Biochemist: A tryptophan, the only one in the sequence, sits on a loop at this site. The target is a TrkA C-terminal domain-containing protein from Alkalibacterium, and the binder is a nanobody, both numbered sequentially.

Target: MLQKKIHQIPKVFEGEVIEFEVSVEPDSDLDGMMARYLRLPYGSKLVKVRRHNNEFIPHQDTVFWSGDELFFTADSGFVSEVKKQLDKLN

Starting nanobody: QVKLEESGGGSVQAGGSLRLSCAASGHIFSTYIMGWFRQVPGKEREGVARIKSKTGKTWYADSVRDRFTISQDNAKNTVYLQMNSLKLEDTAIYYCTLLRRTDSPDPRRGVVWGQGTQVTVSS

A model of the two together, with the target as the first chain:
């Protein structure tokens, strides 16, 4: 059975970009993780962090903590995979 | 303030072992993570290993996984890094770190750095 091929995953998708957020759960792998070690699929980005009503652009040395809201963008075709990978960390 | 006392560095031949220690003292009010970063001169610091004080959960950089082991003695607020099967590329200054929760977006406010200890691996 031949499903939709993604053999050229490195190819940039030109579809709609979707924004979504993830709340860092206590004692998850995201809780205490430095941003530089967050691995994201092609076409996805961490764009903003909200902490106690303050929003900022994360630096590579930013440490996430429980209660943080992490804001991502992803190509619409990959949103489900990106969320799935984040769920494994959270 | 929190202070970090590091020990255990030095020189060793490739394949050998070293054990680093880091003791934290001072006012520690929140959940914290202790561990090590390392830096080769002229390059940026990179994370090596971390342990969460409350749960004992650990993290390792891929380059040291299965060779380095981080552990803790909570009674002494001390962490240890056992470094086995050392390679030439492990040569660096190793900085004990303590990461703590902060409301500030400045990443430097959430990190306490030790003085650094040299680890030199020779062939």
């Amino acid at each position: 059975m031949l499903q939709k091929k993604i053999h050229q995953i490195p190819k940039v998708f030109e579809g709609e970009v979707i924004e979504f957020e993830v709340s860092v759960e206590p004692d998850s792998d995201l809780d205490g993780m430095m941003a530089r070690y967050l691995r994201l699929p092609y076409g996805s980005k961490l764009v903003k962090v909200r902490r106690h009503n303050n929003e900022f652009i994360p630096h590579q040395d930013t440490v996430f903590w429980s209660g943080d809201e992490l804001f991502f963008t992803a190509d619409s075709g990959f949103v489900s995979e990106v969320k799935k990978q984040l769920d494994k960390l959270n | 303030q929190v202070k970090l006392e590091e020990s255990g560095g030095g020189s060793v031949q490739a394949g050998g072992s070293l054990r680093l220690s880091c003791a934290a003292s001072g006012h520690i009010f929140s959940t914290y993570i202790m561990g090590w970063f390392r830096q080769v001169p002229g390059k940026e610091r990179e994370g090596v290993a971390r342990i969460k004080s409350k749960t004992g959960k650990t993290w390792y950089a891929d380059s040291v996984r299965d060779r380095f082991t981080i552990s803790q003695d909570n009674a002494k607020n001390t962490v240890y890094l056992q470094m086995n099967s050392l390679k030439l590329e492990d040569t660096a200054i190793y900085y004990c770190t303590l990461l703590r929760r902060t409301d500030s977006p400045d990443p430097r406010r959430g990190v306490v750095w030790g003085q650094g200890t040299q680890v030199t691996v020779s062939s």

Structural biologist: All structures and outcomes here are computed, not measured. Each trial is compared with the reference, the best design so far. Substituted residues belong to the binder, and their contact partners to the target.

Biochemist: What about Ile33 to Met in CDR1, with Arg108 to Tyr in CDR3?

Structural biologist: Neither has dependable contacts, since the starting design cannot be placed reliably. Predicted affinity is higher, making this the reference. Met33 rests against Gly32, while Tyr108 lies against His59 and Asp61 and hydrogen-bonds to the latter. Either substitution could be responsible.

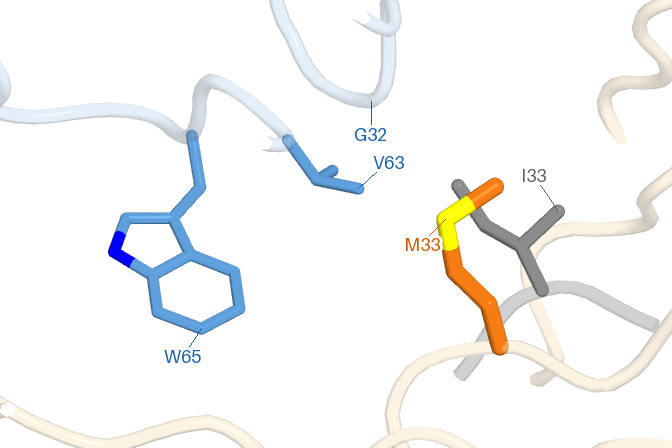
Ile33 to Met near the target's Gly32, Val63 and Trp65, with the old side chain gray, the new one orange and target residues blue. The close-ups each come from a single predicted structure, whose polar contacts are dashed; the text follows the consensus of the predictions, so the two can differ.

Biochemist: And Arg100 to His, in CDR3?

Structural biologist: Arg100 only grazes Trp65. The substitution is computed to be unfavorable, and the binding pose becomes uncertain. So faint a contact doesn't explain that.

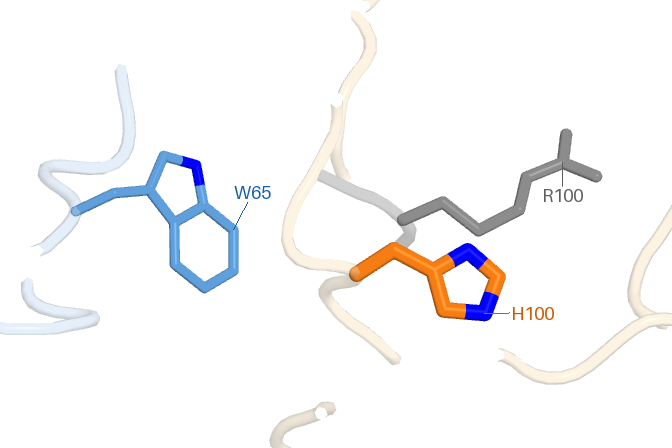
Arg100 to His beside the target's Trp65.

Biochemist: Suppose Tyr32 to Arg, Arg50 to Ile and Arg101 to Tyr come together?

Structural biologist: Tyr32 hydrogen-bonds to Asp31 and touches Trp65, Arg50 in CDR2 meets Met34, and Arg101 lies along Trp65 while bonding to Ser66's backbone. Predicted affinity is lower, with no reliable pose. Disturbing all three loops may remove too much support.

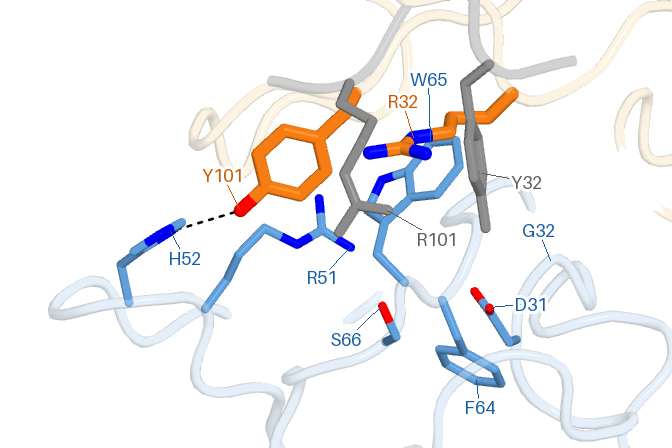
Arg101 to Tyr and Tyr32 to Arg near the target's Asp31, Trp65 and Ser66.

Biochemist: How about Arg101 to Glu, Pro107 to Ser and Tyr108 to Phe?

Structural biologist: Arg101 holds Trp65 and Ser66, and the other two sit against His59 and Asp61. Predicted affinity is about the same, so the reference stays. In a shifted pose, Glu101 keeps Trp65 and hydrogen-bonds to His52, Ser107 loses steady contact, and Phe108 retains only His59. New packing elsewhere may compensate.

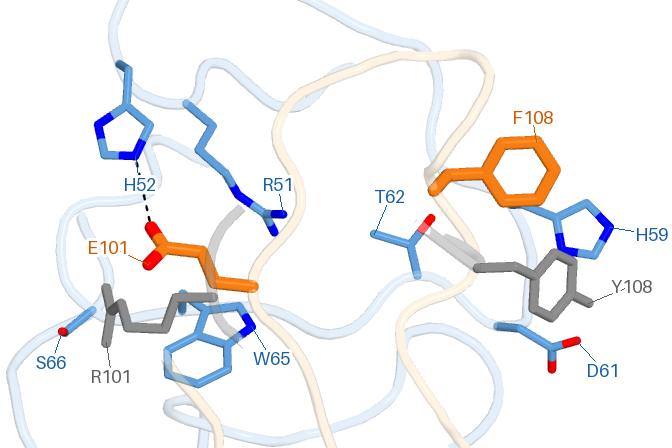
Arg101 to Glu and Tyr108 to Phe among the target's His52, His59, Asp61 and Trp65.

Biochemist: Arg101 to Thr, with Asp103 to Asn?

Structural biologist: Besides Arg101's contacts, this involves Asp103, which touches and hydrogen-bonds to His52. The pair is computed to be unfavorable, and the nanobody has no clear placement. Threonine's shorter reach or the lost carboxylate could be the cause.

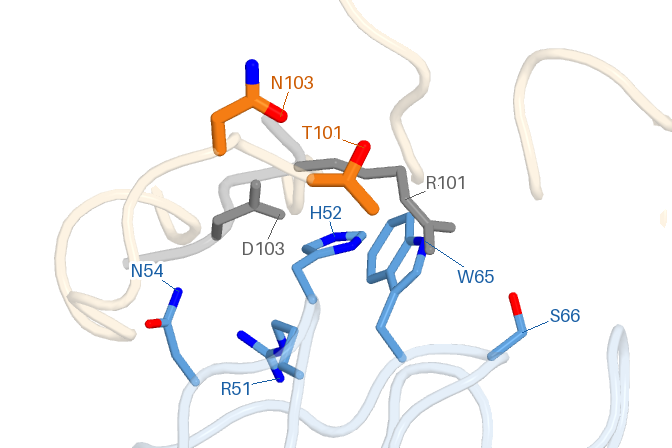
Arg101 to Thr and Asp103 to Asn near the target's His52, Trp65 and Ser66.

Biochemist: What does Leu99 to His do?

Structural biologist: Leu99, in CDR3, nestles against Val63 and Trp65. With histidine, predicted affinity is higher, and this becomes the reference. His99 keeps only Val63, but the binder's Thr102 gains a backbone hydrogen bond to Arg51, so the benefit may come from how the loop settles.

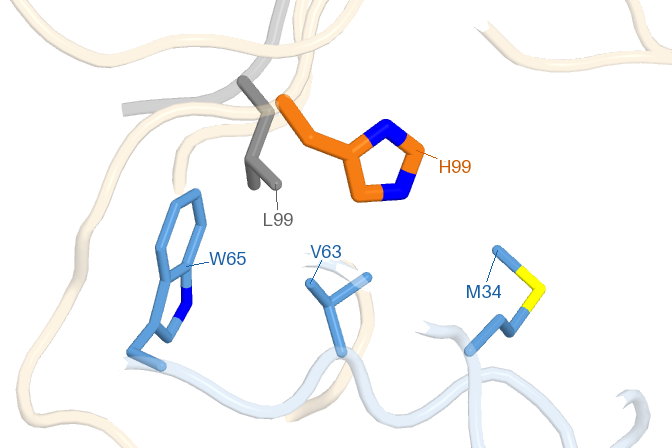
Leu99 to His beside the target's Met34, Val63 and Trp65.

Biochemist: And His99 to Leu, with Thr102 to Trp?

Structural biologist: His99 touches Val63, and Thr102 makes that backbone bond. Predicted affinity is far lower, and no dependable pose remains. The earlier reference held its pose with Leu99, which implicates tryptophan, perhaps too bulky here.

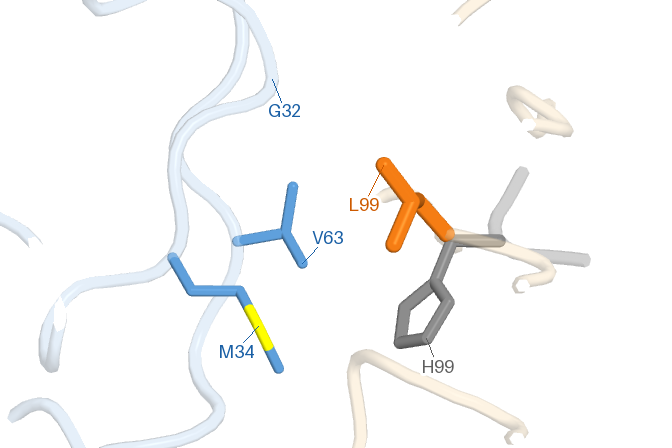
His99 to Leu near the target's Gly32, Met34 and Val63.

Biochemist: What happens with Thr31 to Ser, Arg100 to Gly and Arg101 to Pro?

Structural biologist: All three meet Trp65, Arg100 only faintly, and Arg101 also bonds to Ser66. This set is computed to be strongly unfavorable. Ser31 loses steady contact, Gly100 still brushes Trp65, and Pro101 keeps Trp65 without Ser66. The bond to Arg51 goes too. Glycine and proline may reshape the loop.

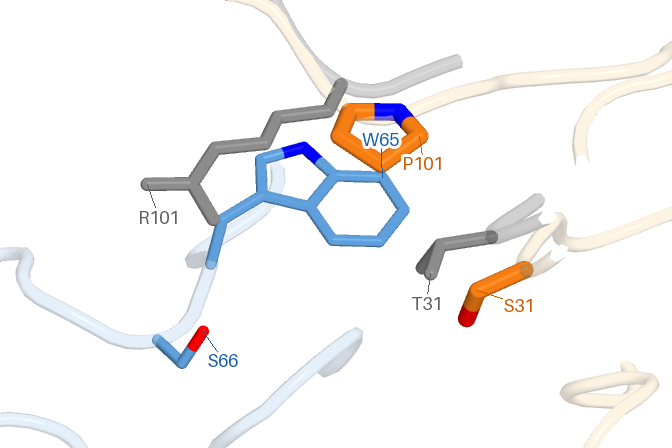
Arg101 to Pro and Thr31 to Ser beside the target's Trp65 and Ser66.

Biochemist: His99 to Asn and Asp103 to Gln?

Structural biologist: The originals engage Val63 and His52, respectively. Predicted affinity comes out lower. Both amides merely skim the target, and the binder's Lys54 loses its salt bridge to Asp27, suggesting a looser fit beyond CDR3.

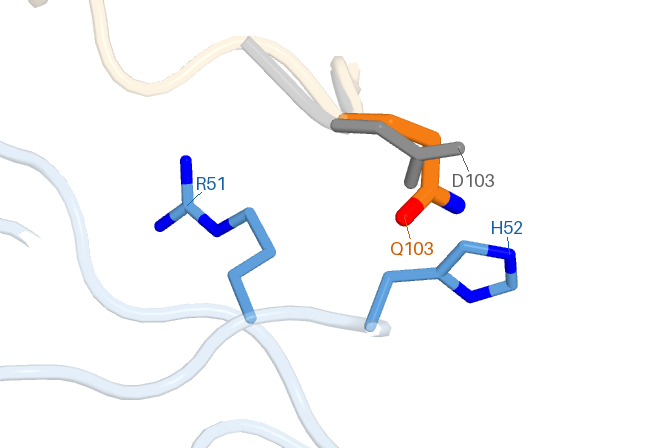
Asp103 to Gln near the target's Arg51 and His52.

Biochemist: Take Lys52 to Trp and Lys57 to Arg in CDR2, plus Asp103 to Ile.

Structural biologist: Lys52 forms a salt bridge with Asp31 and bonds to its backbone, Lys57 pairs with Asp29, and Asp103 bonds to His52. Predicted affinity is much lower. The pose shifts, with Trp52 against the target's Gly32, Met33 and Tyr37. Arg57 keeps its salt bridge, and Ile103 touches His52 without bonding. A large neutral ring probably suits this acidic loop poorly, though it isn't tested alone.

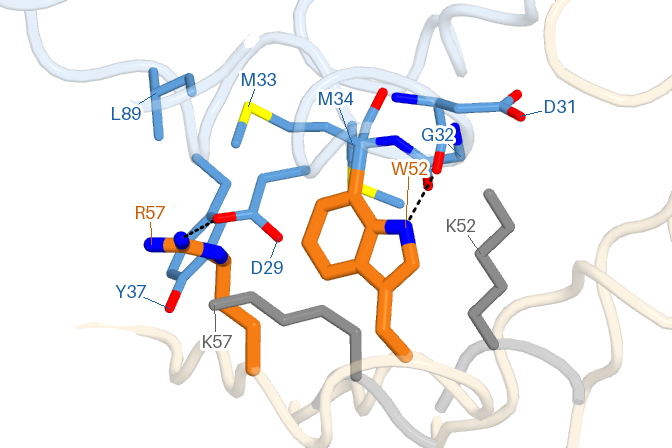
Lys52 to Trp and Lys57 to Arg near the target's Asp29, Asp31, Gly32 and Tyr37.

Biochemist: What of Asp103 to Tyr and Pro105 to Asn?

Structural biologist: Asp103 bonds to His52, and Pro105 leans on Phe56. Together the substitutions are computed to be unfavorable. Both new residues still touch those partners, but the hydrogen bonds to His52 and Arg51 disappear, which may account for it.

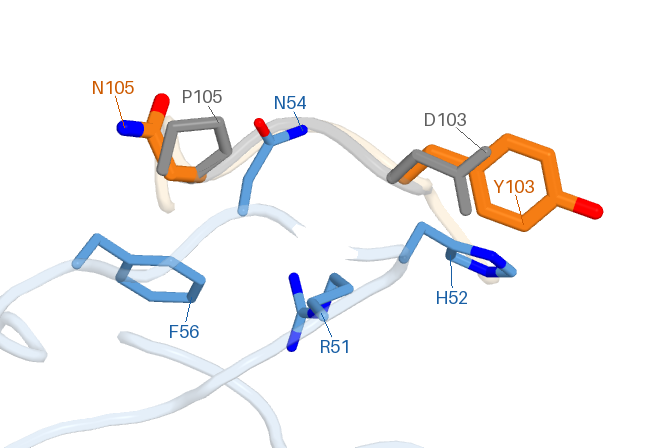
Asp103 to Tyr and Pro105 to Asn beside the target's Arg51, His52 and Phe56.

Biochemist: Then Lys52 to Tyr, His99 to Trp and Tyr108 to Ile?

Structural biologist: The existing residues hold Asp31, Val63 and Asp61, in that order. Predicted affinity is far lower, with no trustworthy placement. Tyrosine lacks lysine's charge and isoleucine lacks a hydroxyl, so two polar anchors may go at once.

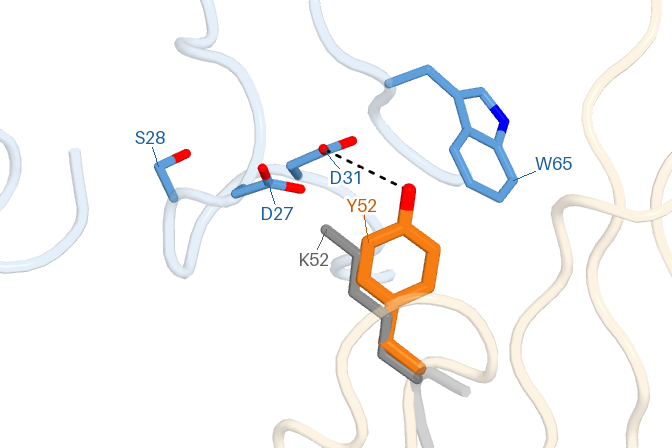
Lys52 to Tyr near the target's Asp27, Asp31 and Trp65.

Biochemist: Arg101 to Leu by itself?

Structural biologist: Arg101 lies against Trp65 and hydrogen-bonds to Ser66, including its backbone. Leucine is computed to be unfavorable. It touches Arg51, His52 and Trp65 but loses Ser66, while CDR2 gives up bonds to Asp27 and Asp31 and gains others. This position seems to prefer a long side chain with a polar tip.

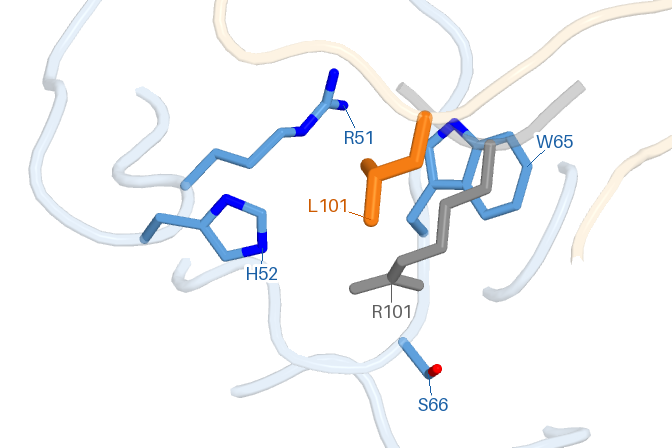
Arg101 to Leu among the target's Arg51, His52, Trp65 and Ser66.

Biochemist: How do Asp103 to Glu, Pro105 to Ala and Pro107 to Ile fare?

Structural biologist: Asp103 meets His52, Pro105 meets Phe56, and Pro107 covers His59 and Asp61. Predicted affinity is markedly lower. The pose moves: Glu103 still bonds to His52, Ala105 has no steady partner, and Ile107 ends up on Phe56. The rigid prolines may have been holding CDR3 in shape.

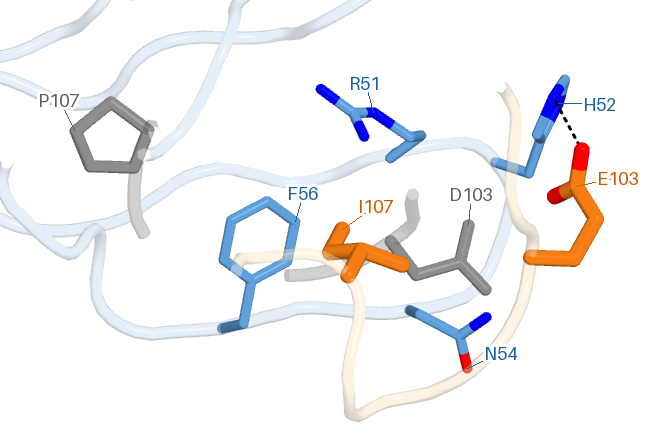
Pro107 to Ile and Asp103 to Glu near the target's His52 and Phe56, with the old binder laid onto the new pose.

Biochemist: And Thr102 to Ala, Pro105 to Phe and Tyr108 to Gln?

Structural biologist: These positions contact Arg51, Phe56 and Asp61, respectively. The combination is computed to be highly unfavorable and leaves the pose unresolved. Losing both proline's rigidity and tyrosine's ring could explain it, but their effects can't be separated.

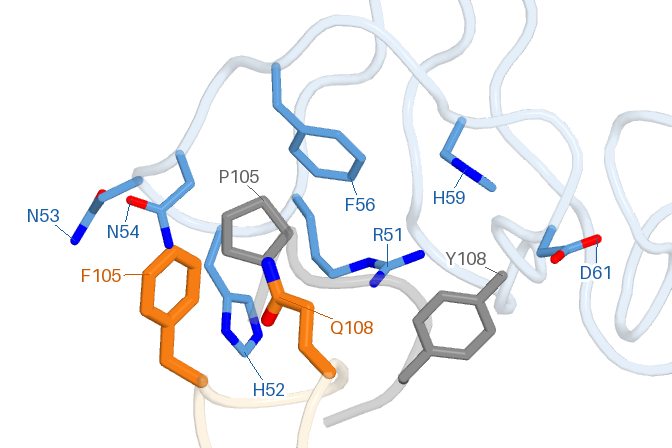
Tyr108 to Gln and Pro105 to Phe near the target's Phe56, His59 and Asp61, with the variant laid onto the earlier design's pose.

Biochemist: What about Met33 to Ile, Arg50 to His and Asp103 to Glu?

Structural biologist: The binder's Met33 touches Gly32 and Trp65, Arg50 touches Met34 and bonds to Gly32's backbone, and Asp103 bonds to His52. Predicted affinity is far higher, giving a new reference. Ile33 keeps both partners, and Glu103 touches His52 without the bond. His50 sits against Met34 and Tyr37, hydrogen-bonding to the latter. The backbones of framework Val48 and Ala49 also bond to Tyr37, and His99 reaches Met34. A compact histidine may let the target's helix approach, although no trial isolates it.

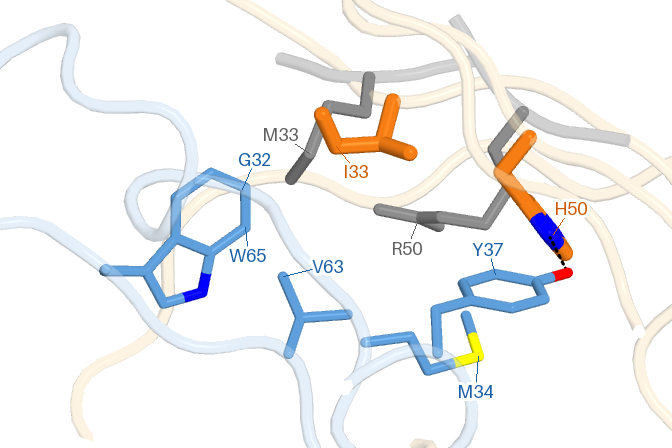
Arg50 to His and Met33 to Ile beside the target's Gly32, Met34, Tyr37 and Trp65.

Biochemist: Arg101 to Lys, with Thr102 to Asn?

Structural biologist: Arg101 holds Trp65 and Ser66, while Thr102 now just grazes Arg51 and Trp65. Predicted affinity is essentially unchanged, and the reference stands. Both replacements reproduce those contacts, plausibly because lysine is also long and positive and asparagine is also small and polar.

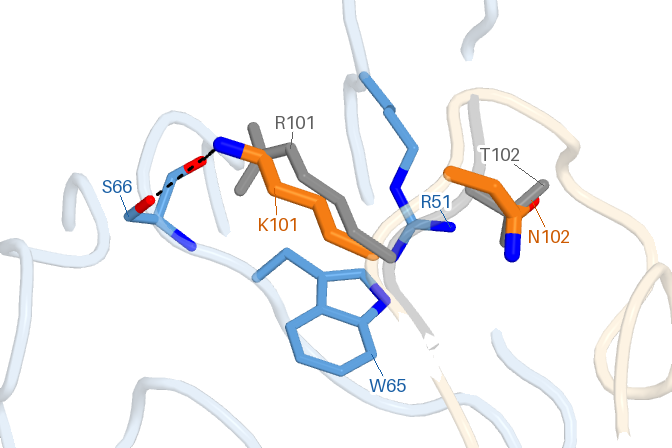
Arg101 to Lys and Thr102 to Asn near the target's Arg51, Trp65 and Ser66.

Biochemist: Which design is best overall?

Structural biologist: The one carrying His50, His99, Glu103 and Tyr108, with Ile33 restored. Its interface is confidently modelled, and its predicted affinity is far higher than at the start.

Final nanobody: QVKLEESGGGSVQAGGSLRLSCAASGHIFSTYIMGWFRQVPGKEREGVAHIKSKTGKTWYADSVRDRFTISQDNAKNTVYLQMNSLKLEDTAIYYCTLHRRTESPDPYRGVVWGQGTQVTVSS

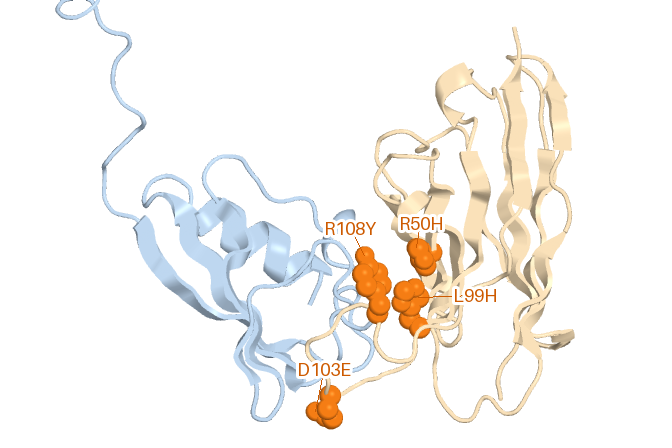
The final complex, with the target pale blue, the binder pale orange and side chains that differ from the start as orange spheres.

Biochemist: So what does this target want from a binder?

Structural biologist: The predictions favor positive side chains at binder positions 52, 54 and 57, facing the target's Asp31, Asp27 and Asp29. They favor histidines at 50 and 99 around Met34, with hydrogen bonds to Tyr37 from His50 and the neighboring backbone. The target's Trp65 suits a hydrophobic residue at 33 and arginine or lysine at 101, which also reaches Ser66. Further along CDR3, the preference is for an acidic residue at 103 beside His52, prolines at 105 and 107 against Phe56 and His59, and an aromatic ring at 108, where tyrosine bonds to Asp61.

They suggest avoiding histidine at 100, leucine at 101 and tryptophan at 102. Aromatics at 52 and replacing both prolines also look unfavorable, though that evidence comes only from combined substitutions.